The target is actin-related protein 2/3 complex subunit 5 from Anaeramoeba flamelloides: MSLSQFLENPPYESEPQEKQRIYEQVINSLSDTADNKMKDTCNNLDTDQQDALMRYIYKGLENCDSSLKLLKWHGVLSEVAGLGCIMRVMSEKRKRVL

The starting binder is an antibody Fv: VH: QVQLQESGPGLVKPSETLSLTCTVSGFSIDDYAVHWVRQAPGKGLEWLGVIFSKGKELYNTPFTSRLTISVDTSKNQFSLKLSSVTAADTAVYYCARLDDGAFEHWGQGTLVTVSS VL: EIVLTQSPDFQSVTPKEKVTITCRASQSVNKYLHWYQQKPDQSPKLLIKHASTLHSGIPSRFSGSGSGTDFTLTINSLEAEDAATYYCQQLFGLSVTFGQGTKLEIK

Modelled complex:
């Protein structure tokens, strides 16, 4: 299952075990993506997928998972989706990926 | 059901501090930020700022020196204080909540008039 | 700051006609643009999210289109209750901004 498929229907209402399973798949996919592919990946996501991706990036940074790689993702996604992505994510903490 | 309601004095004297409260229900203030928006009579909507669930604020640039937004989690209340007001601060003041990046939920608004 | 410029500022319209309102952003906002309706003495009401997604409970005569810098709100077959002021709003940048508004009146 691709990164875009995981981001298309985020598990906001799922049980903790399912959230954890999907979280690990997403973090692995982000870690395995070459730096020079990050921008194209973000540009191919729709608005809901971009916000979901930012939620995973913040959770991964909170958990200290692949932190250098996730900081690179954060920079690229902020450029593509605008700094408003941060505002949108921080305004709705009810939407939890983990 | 989600509800937001603004309250405060309808009249404030120039140079004084405007103080408003937004009381919320139907959601946890740990889960959602509350934004403040105002509208001068006959004019458009102007975003003032936001306070996030952990108490961090972000203000619209023109208001950074005069505006304070705060939260009291024990009372489900958000507060807005705007210092050194002038007639230009006369407006209807709204609190609002983002849903999916848009303002789906608004309070009814409260008119504040700045006059001697 | 991202400036949103609406057109027209005011329009007098006949019931059952098609109405088009535009919103132009000073820089790309992708699809992070939303439309609101506001009637006198009422709070704004969300109509359209993300340029084209009709909000729950909003009549299907309302539609939105566009991306980037140019956006359109369309009211197909205007009803009398659609007399209101309409605002676009973006949250692509760090701060929220609104268009100046478009007032629709019924002839």
């Amino acid at each position: 299952m691709s990164l875009s498929q995981f981001l298309e229907n985020p598990p906001y209402e799922s049980e903790p075990q399912e959230k954890q399973r999907i979280y690990e798949q997403v973090i692995n996919s982000l870690s395995d993506t070459a730096d020079n592919k990050m921008k194209d990946t973000c540009n191919n996501l729709d608005t809901d997928q971009q916000d979901a991706l930012m939620r995973y990036i913040y959770k991964g940074l909170e958990n200290c998972d692949s932190s250098l790689k996730l900081l690179k993702w954060h920079g690229v996604l902020s450029e593509v989706a605008g700094l408003g992505c941060i505002m949108r994510v921080m305004s709705e903490k009810r939407k939890r990926v983990l | 059901q989600v509800q937001l309601q603004e309250s405060g004095p309808g009249l404030v004297k120039p140079s004084e501090t405007l103080s408003l409260t937004c009381t919320v229900s139907g959601f946890s203030i740990d889960d959602y930020a509350v934004h403040w928006v105002r509208q001068a009579p006959g004019k458009g909507l102007e975003w003032l700022g936001v306070i996030f669930s952990k108490g961090k604020e972000l203000y619209n640039t023109p208001f950074t020196s005069r505006l304070t937004i705060s939260v009291d989690t024990s009372k489900n209340q958000f507060s807005l204080k705007l210092s050194s007001v002038t007639a230009a601060d006369t407006a209807v003041y709204y609190c609002a909540r983002l849903d999916d990046g848009a303002f789906e939920h608004w309070g009814q608004g409260t008119l504040v008039t700045v006059s001697s | 700051e991202i400036v949103l410029t609406q057109s027209p500022d005011f329009q007098s319209v006949t019931p059952k006609e098609k109405v088009t309102i535009t919103c132009r952003a000073s820089q790309s906002v992708n699809k992070y643009l939303h439309w609101y309706q506001q009637k006198p003495d009422q709070s704004p009401k969300l109509l359209i999210k993300h340029a084209s997604t009709l909000h729950s409970g909003i009549p299907s005569r309302f539609s939105g289109s566009g991306s980037g810098t140019d956006f359109t709100l369309t009211i197909n077959s205007l009803e009398a209750e659609d007399a209101a002021t309409y605002y676009c709003q973006q949250l692509f940048g760090l701060s929220v901004t609104f268009g100046q508004g478009t007032k629709l009146e019924i002839k």

The site comprises helical residues around Thr47 and from Glu79 to Ser91, followed by a charged loop, Glu92 to Arg96. Target residues carry no prefix, while H: and L: mark the binder's heavy and light chains, each numbered sequentially. Every structure and outcome here is computed, and none is confirmed by experiment. Each variant is compared with the parent sequence, the best design so far.

In which direction do H:Asp99→Phe, L:Lys31→Tyr and L:Phe92→Thr push binding?

Prediction: Sharply downward. In the parent sequence, L:Phe92 of CDR-L3 rests against Ala81 and Gly82, H:Asp99 sits near the like-charged Glu92, and L:Lys31 grazes Thr47. Losing the CDR-L3 ring may outweigh any relief of repulsion, but the variant cannot be placed reliably on the target.

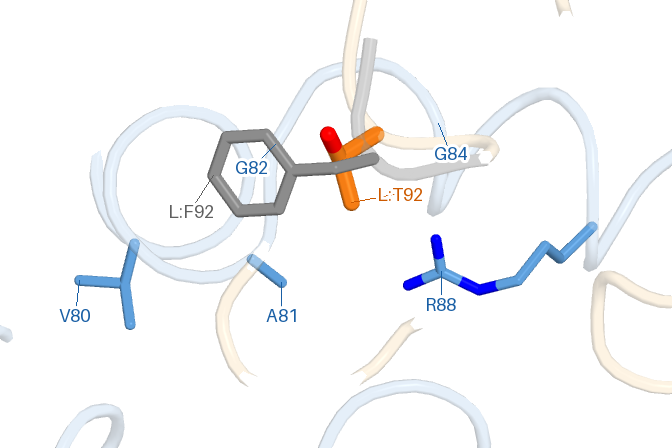
L:Phe92→Thr is overlaid on the parent pose near Ala81 and Gly82, with the old side chain gray, the new one orange and target residues blue. Each close-up shows one of several predicted models, with close polar atoms joined by dashes; the text goes by what most predictions agree on, which may be fewer bonds.

If H:Asp31→Lys, H:Ser53→Arg and L:Tyr32→Leu were made, would binding suffer?

Prediction: Yes, severely, and no dependable complex emerges. H:Asp31 in CDR-H1 forms a salt bridge with Arg96, and H:Ser53 lies beside Lys93, so positive replacements probably repel this loop. Leucine also lacks the hydroxyl with which L:Tyr32, in CDR-L1, can hydrogen-bond to Gln50, Arg88 and the Thr47 backbone.

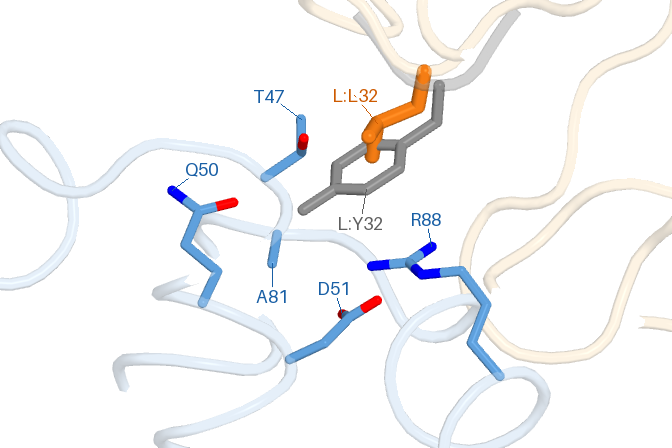
L:Tyr32→Leu is overlaid on the parent pose beside Thr47, Gln50 and Arg88.

Could you help me understand how H:Tyr32→His and H:Phe52→Ser affect recognition of the target?

Prediction: Recognition suffers greatly. H:Tyr32 lies against Glu92 and Arg94, while H:Phe52 in CDR-H2 covers Met87, Met90 and Ser91. A small polar serine seems a poor partner for methionines, though the new contacts are uncertain.

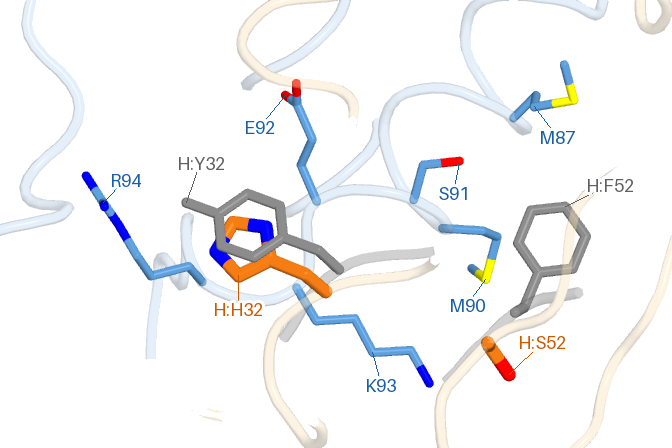
H:Phe52→Ser and H:Tyr32→His appear with Met87, Met90, Glu92 and Arg94.

Which way do H:Asp99→Arg, L:Tyr32→Val and L:Phe92→Glu move binding?

Prediction: Far downward, with no trustworthy placement. Arginine in CDR-H3 could in principle complement Glu92. Any such benefit is probably overwhelmed by removing the light-chain rings that meet Thr47, Arg88, Ala81 and Gly82.

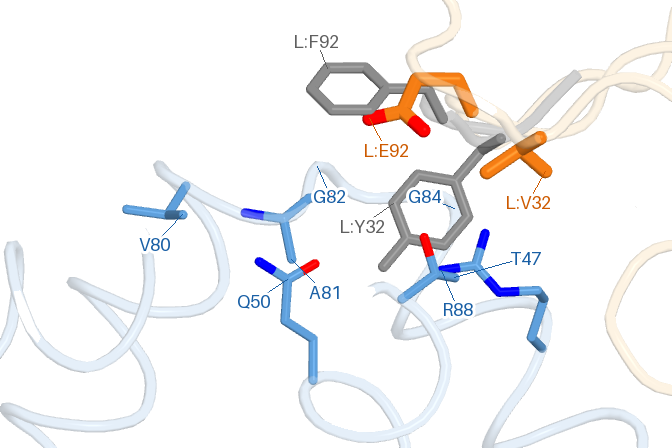
L:Phe92→Glu and L:Tyr32→Val appear with Thr47, Ala81, Gly82 and Arg88.

Would binding suffer under H:Ser53→Asp and H:Lys54→Glu?

Prediction: No, it would improve. Both original CDR-H2 residues only brush Lys93. Now H:Asp53 forms a salt bridge with it, while H:Glu54 has no stable partner. Hydrogen bonds also appear from the H:Phe52 backbone to Lys93 and from L:Asn30 to the Val80 backbone. A more acidic CDR-H2 plausibly suits the basic target loop, and both mutations enter the parent sequence.

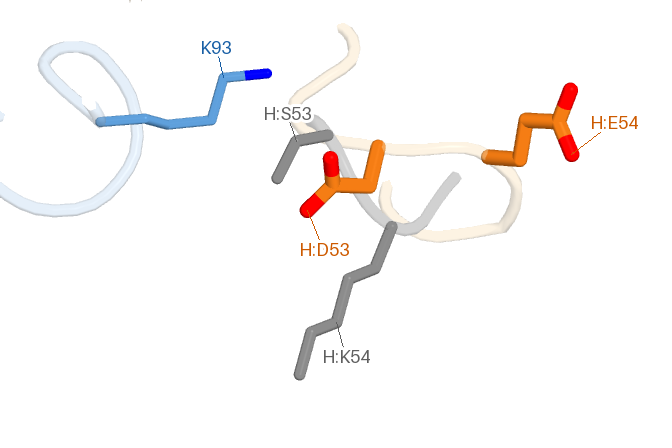
H:Ser53→Asp and H:Lys54→Glu are shown with Lys93.

What do H:Ala33→Thr and H:Phe52→Lys do to recognition?

Prediction: Recognition suffers. H:Thr33 still touches Ser91 but loses alanine's backbone hydrogen bond to it, and the bond from H:His35 goes too. H:Lys52 reaches Met90 and Lys93, giving up Met87 and Ser91. The branched threonine may crowd Ser91, while lysine brings charge to a largely nonpolar patch.

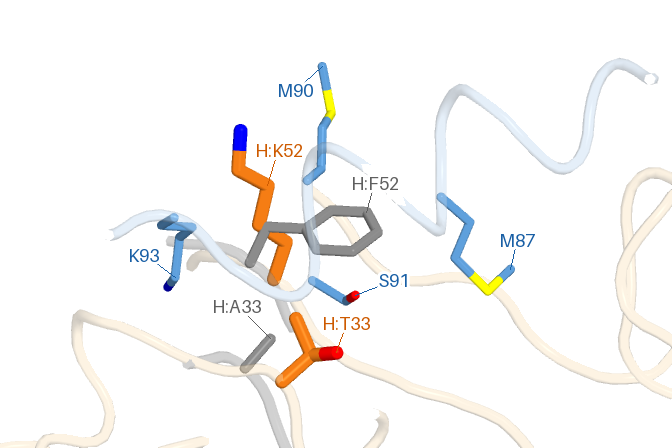
H:Phe52→Lys and H:Ala33→Thr are shown with Met87, Met90, Ser91 and Lys93.

In which direction do H:Asp31→Gly, H:Ala33→Val and L:Phe92→Leu push binding?

Prediction: Steeply downward. Glycine forfeits the Arg96 salt bridge, and leucine loses the ring's contacts with Val80, Ala81 and Gly82. With valine, as with threonine, the hydrogen bonds from H:33 and H:His35 to Ser91 vanish. That suggests little room for branching, although any of these mutations could drive the decline.

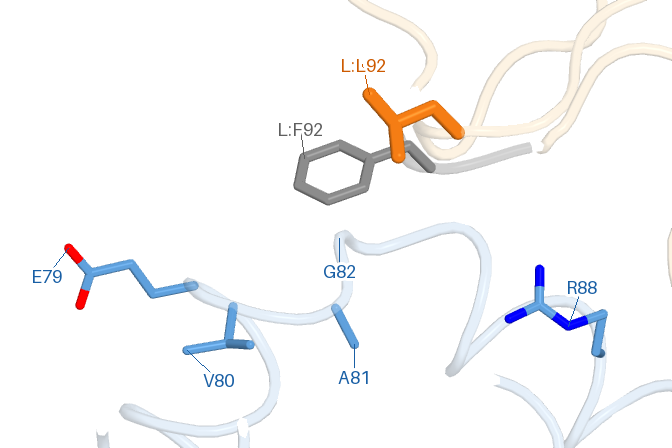
L:Phe92→Leu is drawn beside Val80, Ala81 and Gly82.

If H:Leu58→Asp and L:Tyr32→Thr were made, would binding suffer?

Prediction: Yes, badly, and the arrangement of the complex becomes uncertain. H:Leu58 in CDR-H2 gives Met87 a hydrophobic neighbour, a role that ill suits aspartate. Threonine is probably too short to reproduce tyrosine's hydrogen bonds to Gln50 and Arg88.

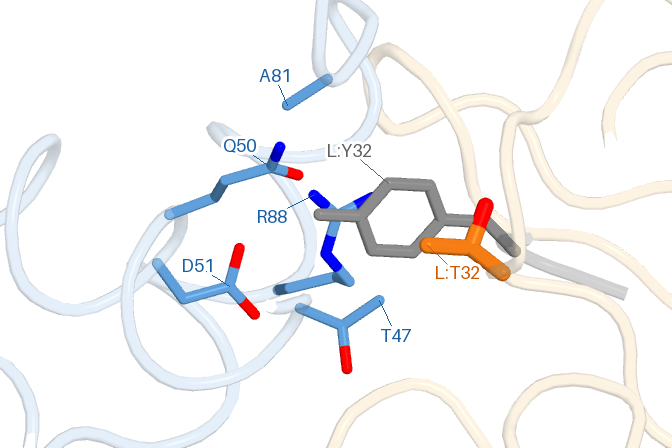
L:Tyr32→Thr is superimposed on the parent pose near Thr47, Gln50 and Arg88.

How does recognition respond to H:His35→Met and H:Lys56→Phe?

Prediction: It deteriorates sharply. H:His35 in CDR-H1 both touches Met87 and hydrogen-bonds to Ser91, whereas H:Lys56 merely skims Met90. Methionine probably cannot fill histidine's polar role, but there is no reliable structure to check this against.

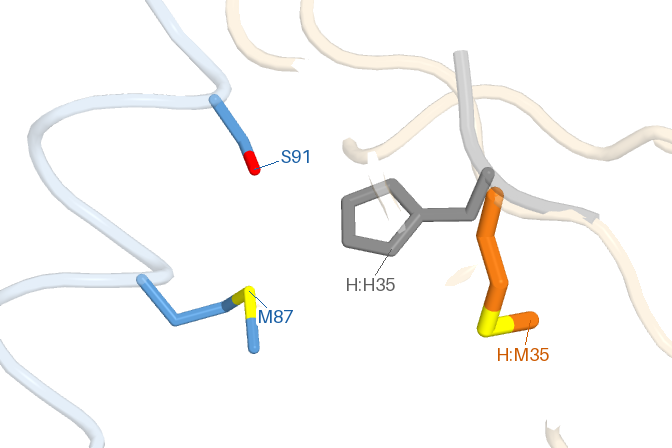
H:His35→Met is superimposed on the parent pose beside Met87 and Ser91.

Where do H:Asp31→Ser and H:His35→Val send binding?

Prediction: Far downward. Serine loses the Arg96 salt bridge and the backbone bonds to Lys93 and Arg94. Valine loses the Ser91 bond and scarcely reaches Met87. The binder shifts, picking up Leu83 and Ile86 contacts while H:Tyr32 leaves Glu92 and Arg94, so the lost polar contacts may help hold it in register.

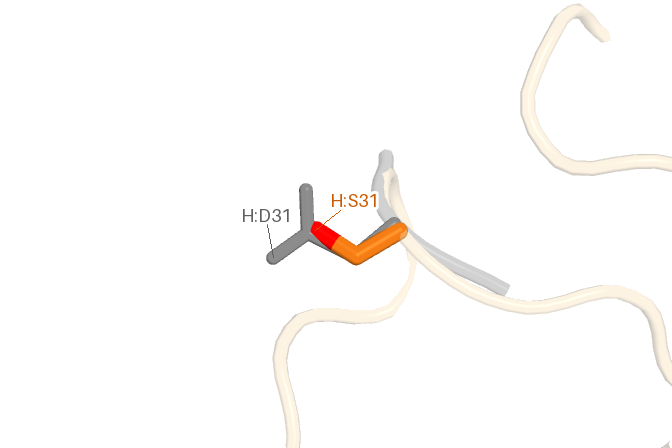
H:Asp31→Ser is shown with the parent binder laid onto the new pose and no target residue close enough to draw.

Would H:Lys56→Ile and L:Gly93→Asp harm binding?

Prediction: No, it would hold roughly steady. Isoleucine skims Met90 just as lysine does. L:Asp93 in CDR-L3 stays near Leu83 and Gly84 without glycine's backbone bond to Gly84, and the salt bridge from H:Asp53 to Lys93 disappears. The contacts do not explain why these losses cost so little. The parent sequence is retained.

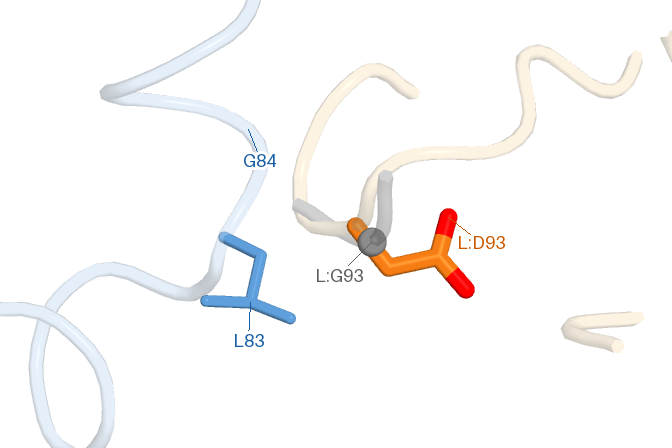
L:Gly93→Asp appears beside Leu83 and Gly84.

Can you tell me how H:Asp99→Gln and L:Phe92→His affect recognition?

Prediction: Recognition weakens. Glutamine loses the backbone hydrogen bond that H:Asp99 makes to Glu92 in the parent sequence. Histidine preserves the Gly82 contact and the backbone bonds to Leu83 and Gly84 but releases Val80 and Ala81, and L:Tyr32 loses its bond to Gln50. A smaller, more polar ring may cover this surface less well.

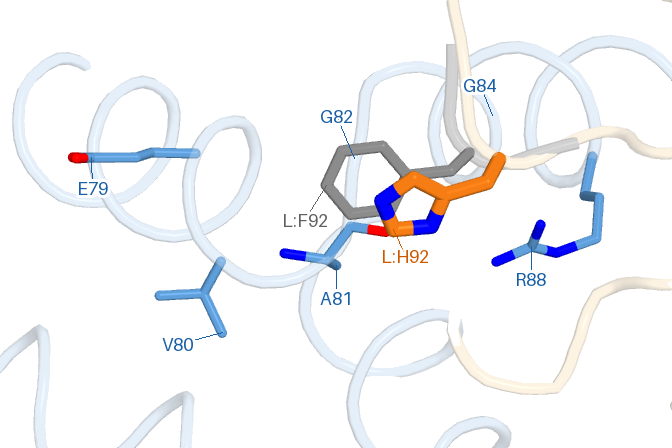
L:Phe92→His appears with Val80, Ala81, Gly82 and Gly84.

In which direction do H:Asp30→Leu, H:Gly101→Pro and L:Leu91→Tyr push binding?

Prediction: Downward. H:30 remains peripheral, and L:Tyr91 keeps leucine's contacts with Gly84, Met87 and Arg88. Proline, which has no backbone NH, loses the hydrogen bond from H:Gly101 in CDR-H3 to Glu92. Met87 also slips away from H:His35 and H:Trp47, and new contacts elsewhere apparently fail to compensate.

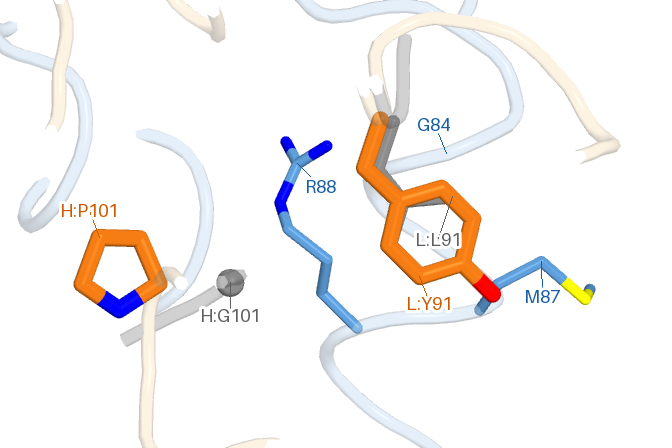
L:Leu91→Tyr and H:Gly101→Pro are drawn with Gly84, Met87 and Arg88.

If H:Asp30→Ile, L:Asn30→Tyr and L:Tyr32→Phe were made, would binding suffer?

Prediction: Yes, heavily, leaving no credible placement. H:Asp30 hardly engages the target, while L:Asn30 bonds to the Val80 backbone. Phenylalanine keeps the ring of L:Tyr32 but cannot make its bonds to Gln50 and Arg88. The missing hydroxyl may matter, though added bulk at L:30 could also be responsible.

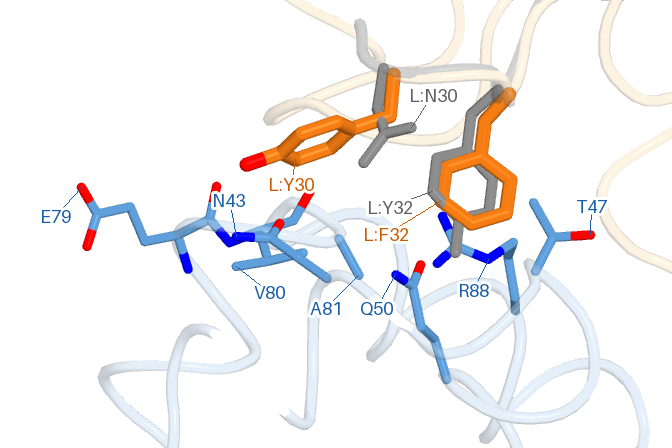
L:Tyr32→Phe and L:Asn30→Tyr are overlaid on the parent pose near Gln50, Val80 and Arg88.

What happens to recognition with H:Lys56→Asn, L:Asn30→Gly and L:Leu91→Asn?

Prediction: Recognition improves greatly. L:Asn91 in CDR-L3 gives up leucine's contacts with Gly84 and Met87 but still lies against Arg88 and bonds to it through the backbone. H:Asn56 and L:Gly30 let go of Met90 and Val80 respectively, and L:Tyr32 regains its bond to the Thr47 backbone. Reduced crowding may let the light chain settle, but the contacts neither explain so large a gain nor single out a mutation. All three join the parent sequence.

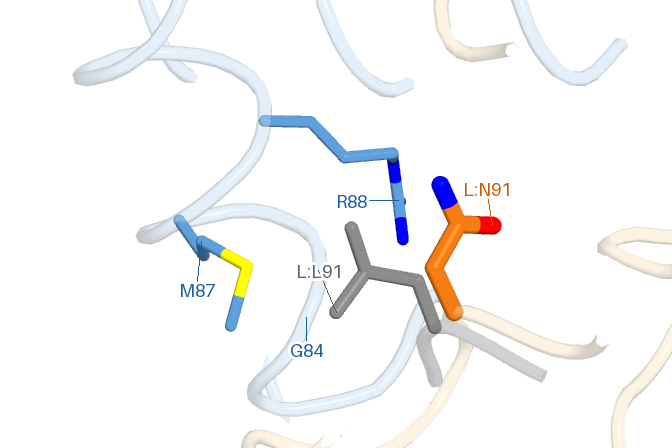
L:Leu91→Asn is shown with Gly84, Met87 and Arg88.

Which way do L:His50→Thr and L:Phe92→Gln move binding?

Prediction: Strongly downward. Threonine in CDR-L2 loses histidine's contact with Thr47. Glutamine retains only the backbone bond to Gly84, leaving Val80 through Gly82 uncovered, again consistent with a preference for phenylalanine. Across the interface, H:Asp53 loses its salt bridge to Lys93.

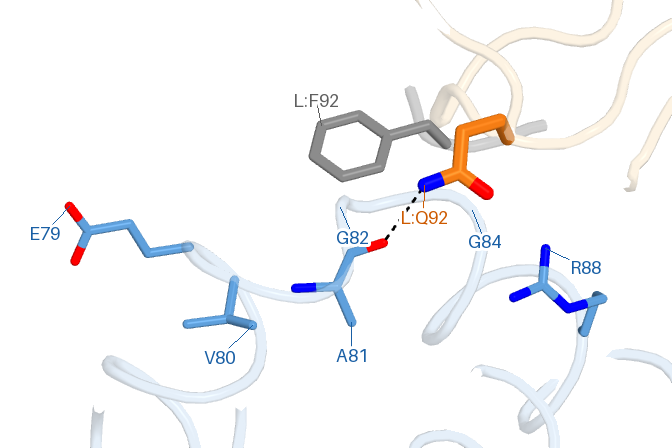
L:Phe92→Gln is shown with Val80, Ala81, Gly82 and Gly84.

Would binding suffer with H:Tyr32→Arg, H:Phe52→Met and H:Asp53→Pro?

Prediction: Yes, greatly. Arginine replaces tyrosine's close fit against Glu92 and Arg94 with a positive charge near Arg94, a likely source of repulsion. Methionine keeps Met87 and Met90 but loses Ser91. Proline simply touches Lys93, and although H:Glu54 takes over the salt bridge, that appears insufficient.

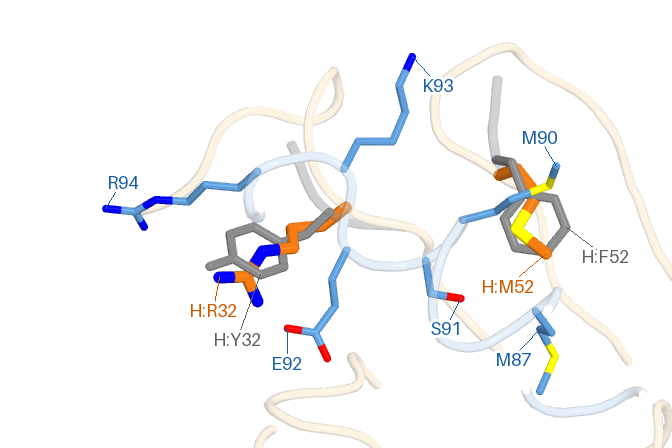
H:Phe52→Met and H:Tyr32→Arg appear with Met87, Met90, Ser91, Glu92 and Arg94.

Could you help me see how H:Asp31→Tyr, H:Asn56→Leu and L:Tyr32→Gln affect recognition?

Prediction: Recognition suffers severely. H:Tyr31 keeps the backbone bonds to Lys93 and Arg94 but cannot form the Arg96 salt bridge. L:Gln32 still touches Thr47 and Arg88, with none of tyrosine's hydrogen bonds. H:Leu56 adds a Met90 contact, which seems a small return for those polar losses.

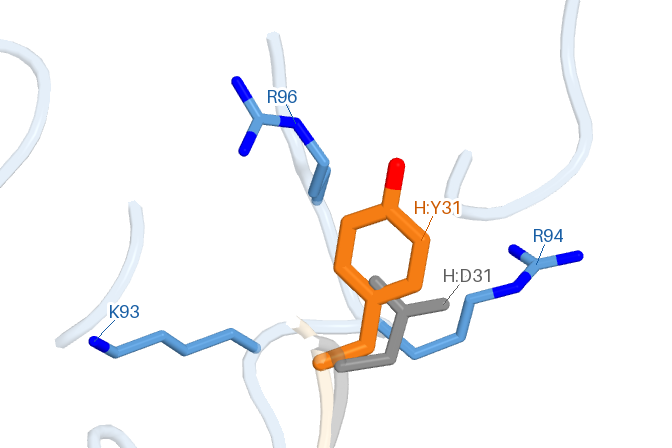
H:Asp31→Tyr is drawn with Lys93, Arg94 and Arg96.

The best design overall carries H:Ser53→Asp, H:Lys54→Glu, H:Lys56→Asn, L:Asn30→Gly and L:Leu91→Asn. Its interface is modelled with confidence, and it is predicted to bind far better than the starting Fv.

Its sequence is: VH: QVQLQESGPGLVKPSETLSLTCTVSGFSIDDYAVHWVRQAPGKGLEWLGVIFDEGNELYNTPFTSRLTISVDTSKNQFSLKLSSVTAADTAVYYCARLDDGAFEHWGQGTLVTVSS VL: EIVLTQSPDFQSVTPKEKVTITCRASQSVGKYLHWYQQKPDQSPKLLIKHASTLHSGIPSRFSGSGSGTDFTLTINSLEAEDAATYYCQQNFGLSVTFGQGTKLEIK

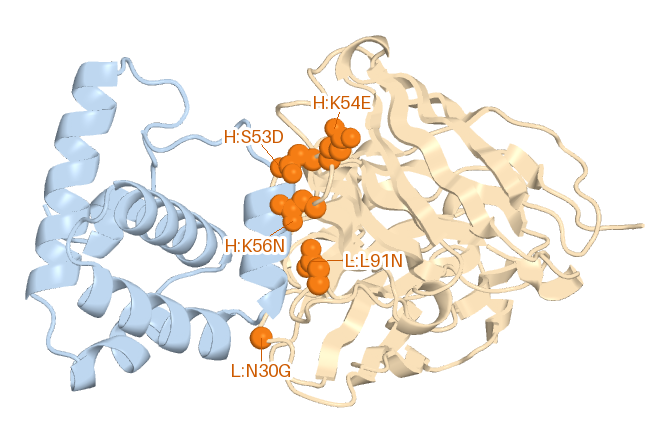
The whole final complex shows the target in pale blue, the binder in pale orange and side chains that differ from the start as orange spheres.

What, then, does this target want? Along the loop from Lys93 to Arg96, the predictions favor acidic partners, with H:Asp31 facing Arg96, H:Asp53 facing Lys93 and the untested H:Asp100 facing Lys95, alongside H:Tyr32 against Glu92 and Arg94. Around Met87, Met90 and Ser91, they favor aromatic H:Phe52, small H:Ala33 and hydrogen-bonding H:His35.

On the light chain, they favor L:Tyr32, whose ring and hydroxyl serve Thr47, Gln50 and Arg88, and L:Phe92 over Val80 to Gly82. They also favor L:Gly30, L:Asn91 and H:Asn56 as a set.

The predictions argue against positive charges facing the basic loop, branching at H:33, charges beside Met87 and replacement of the contacting aromatic rings. Because every variant combines mutations, each preference is an inference, best supported where different substitutions point the same way, as at H:Asp31, L:Tyr32 and L:Phe92.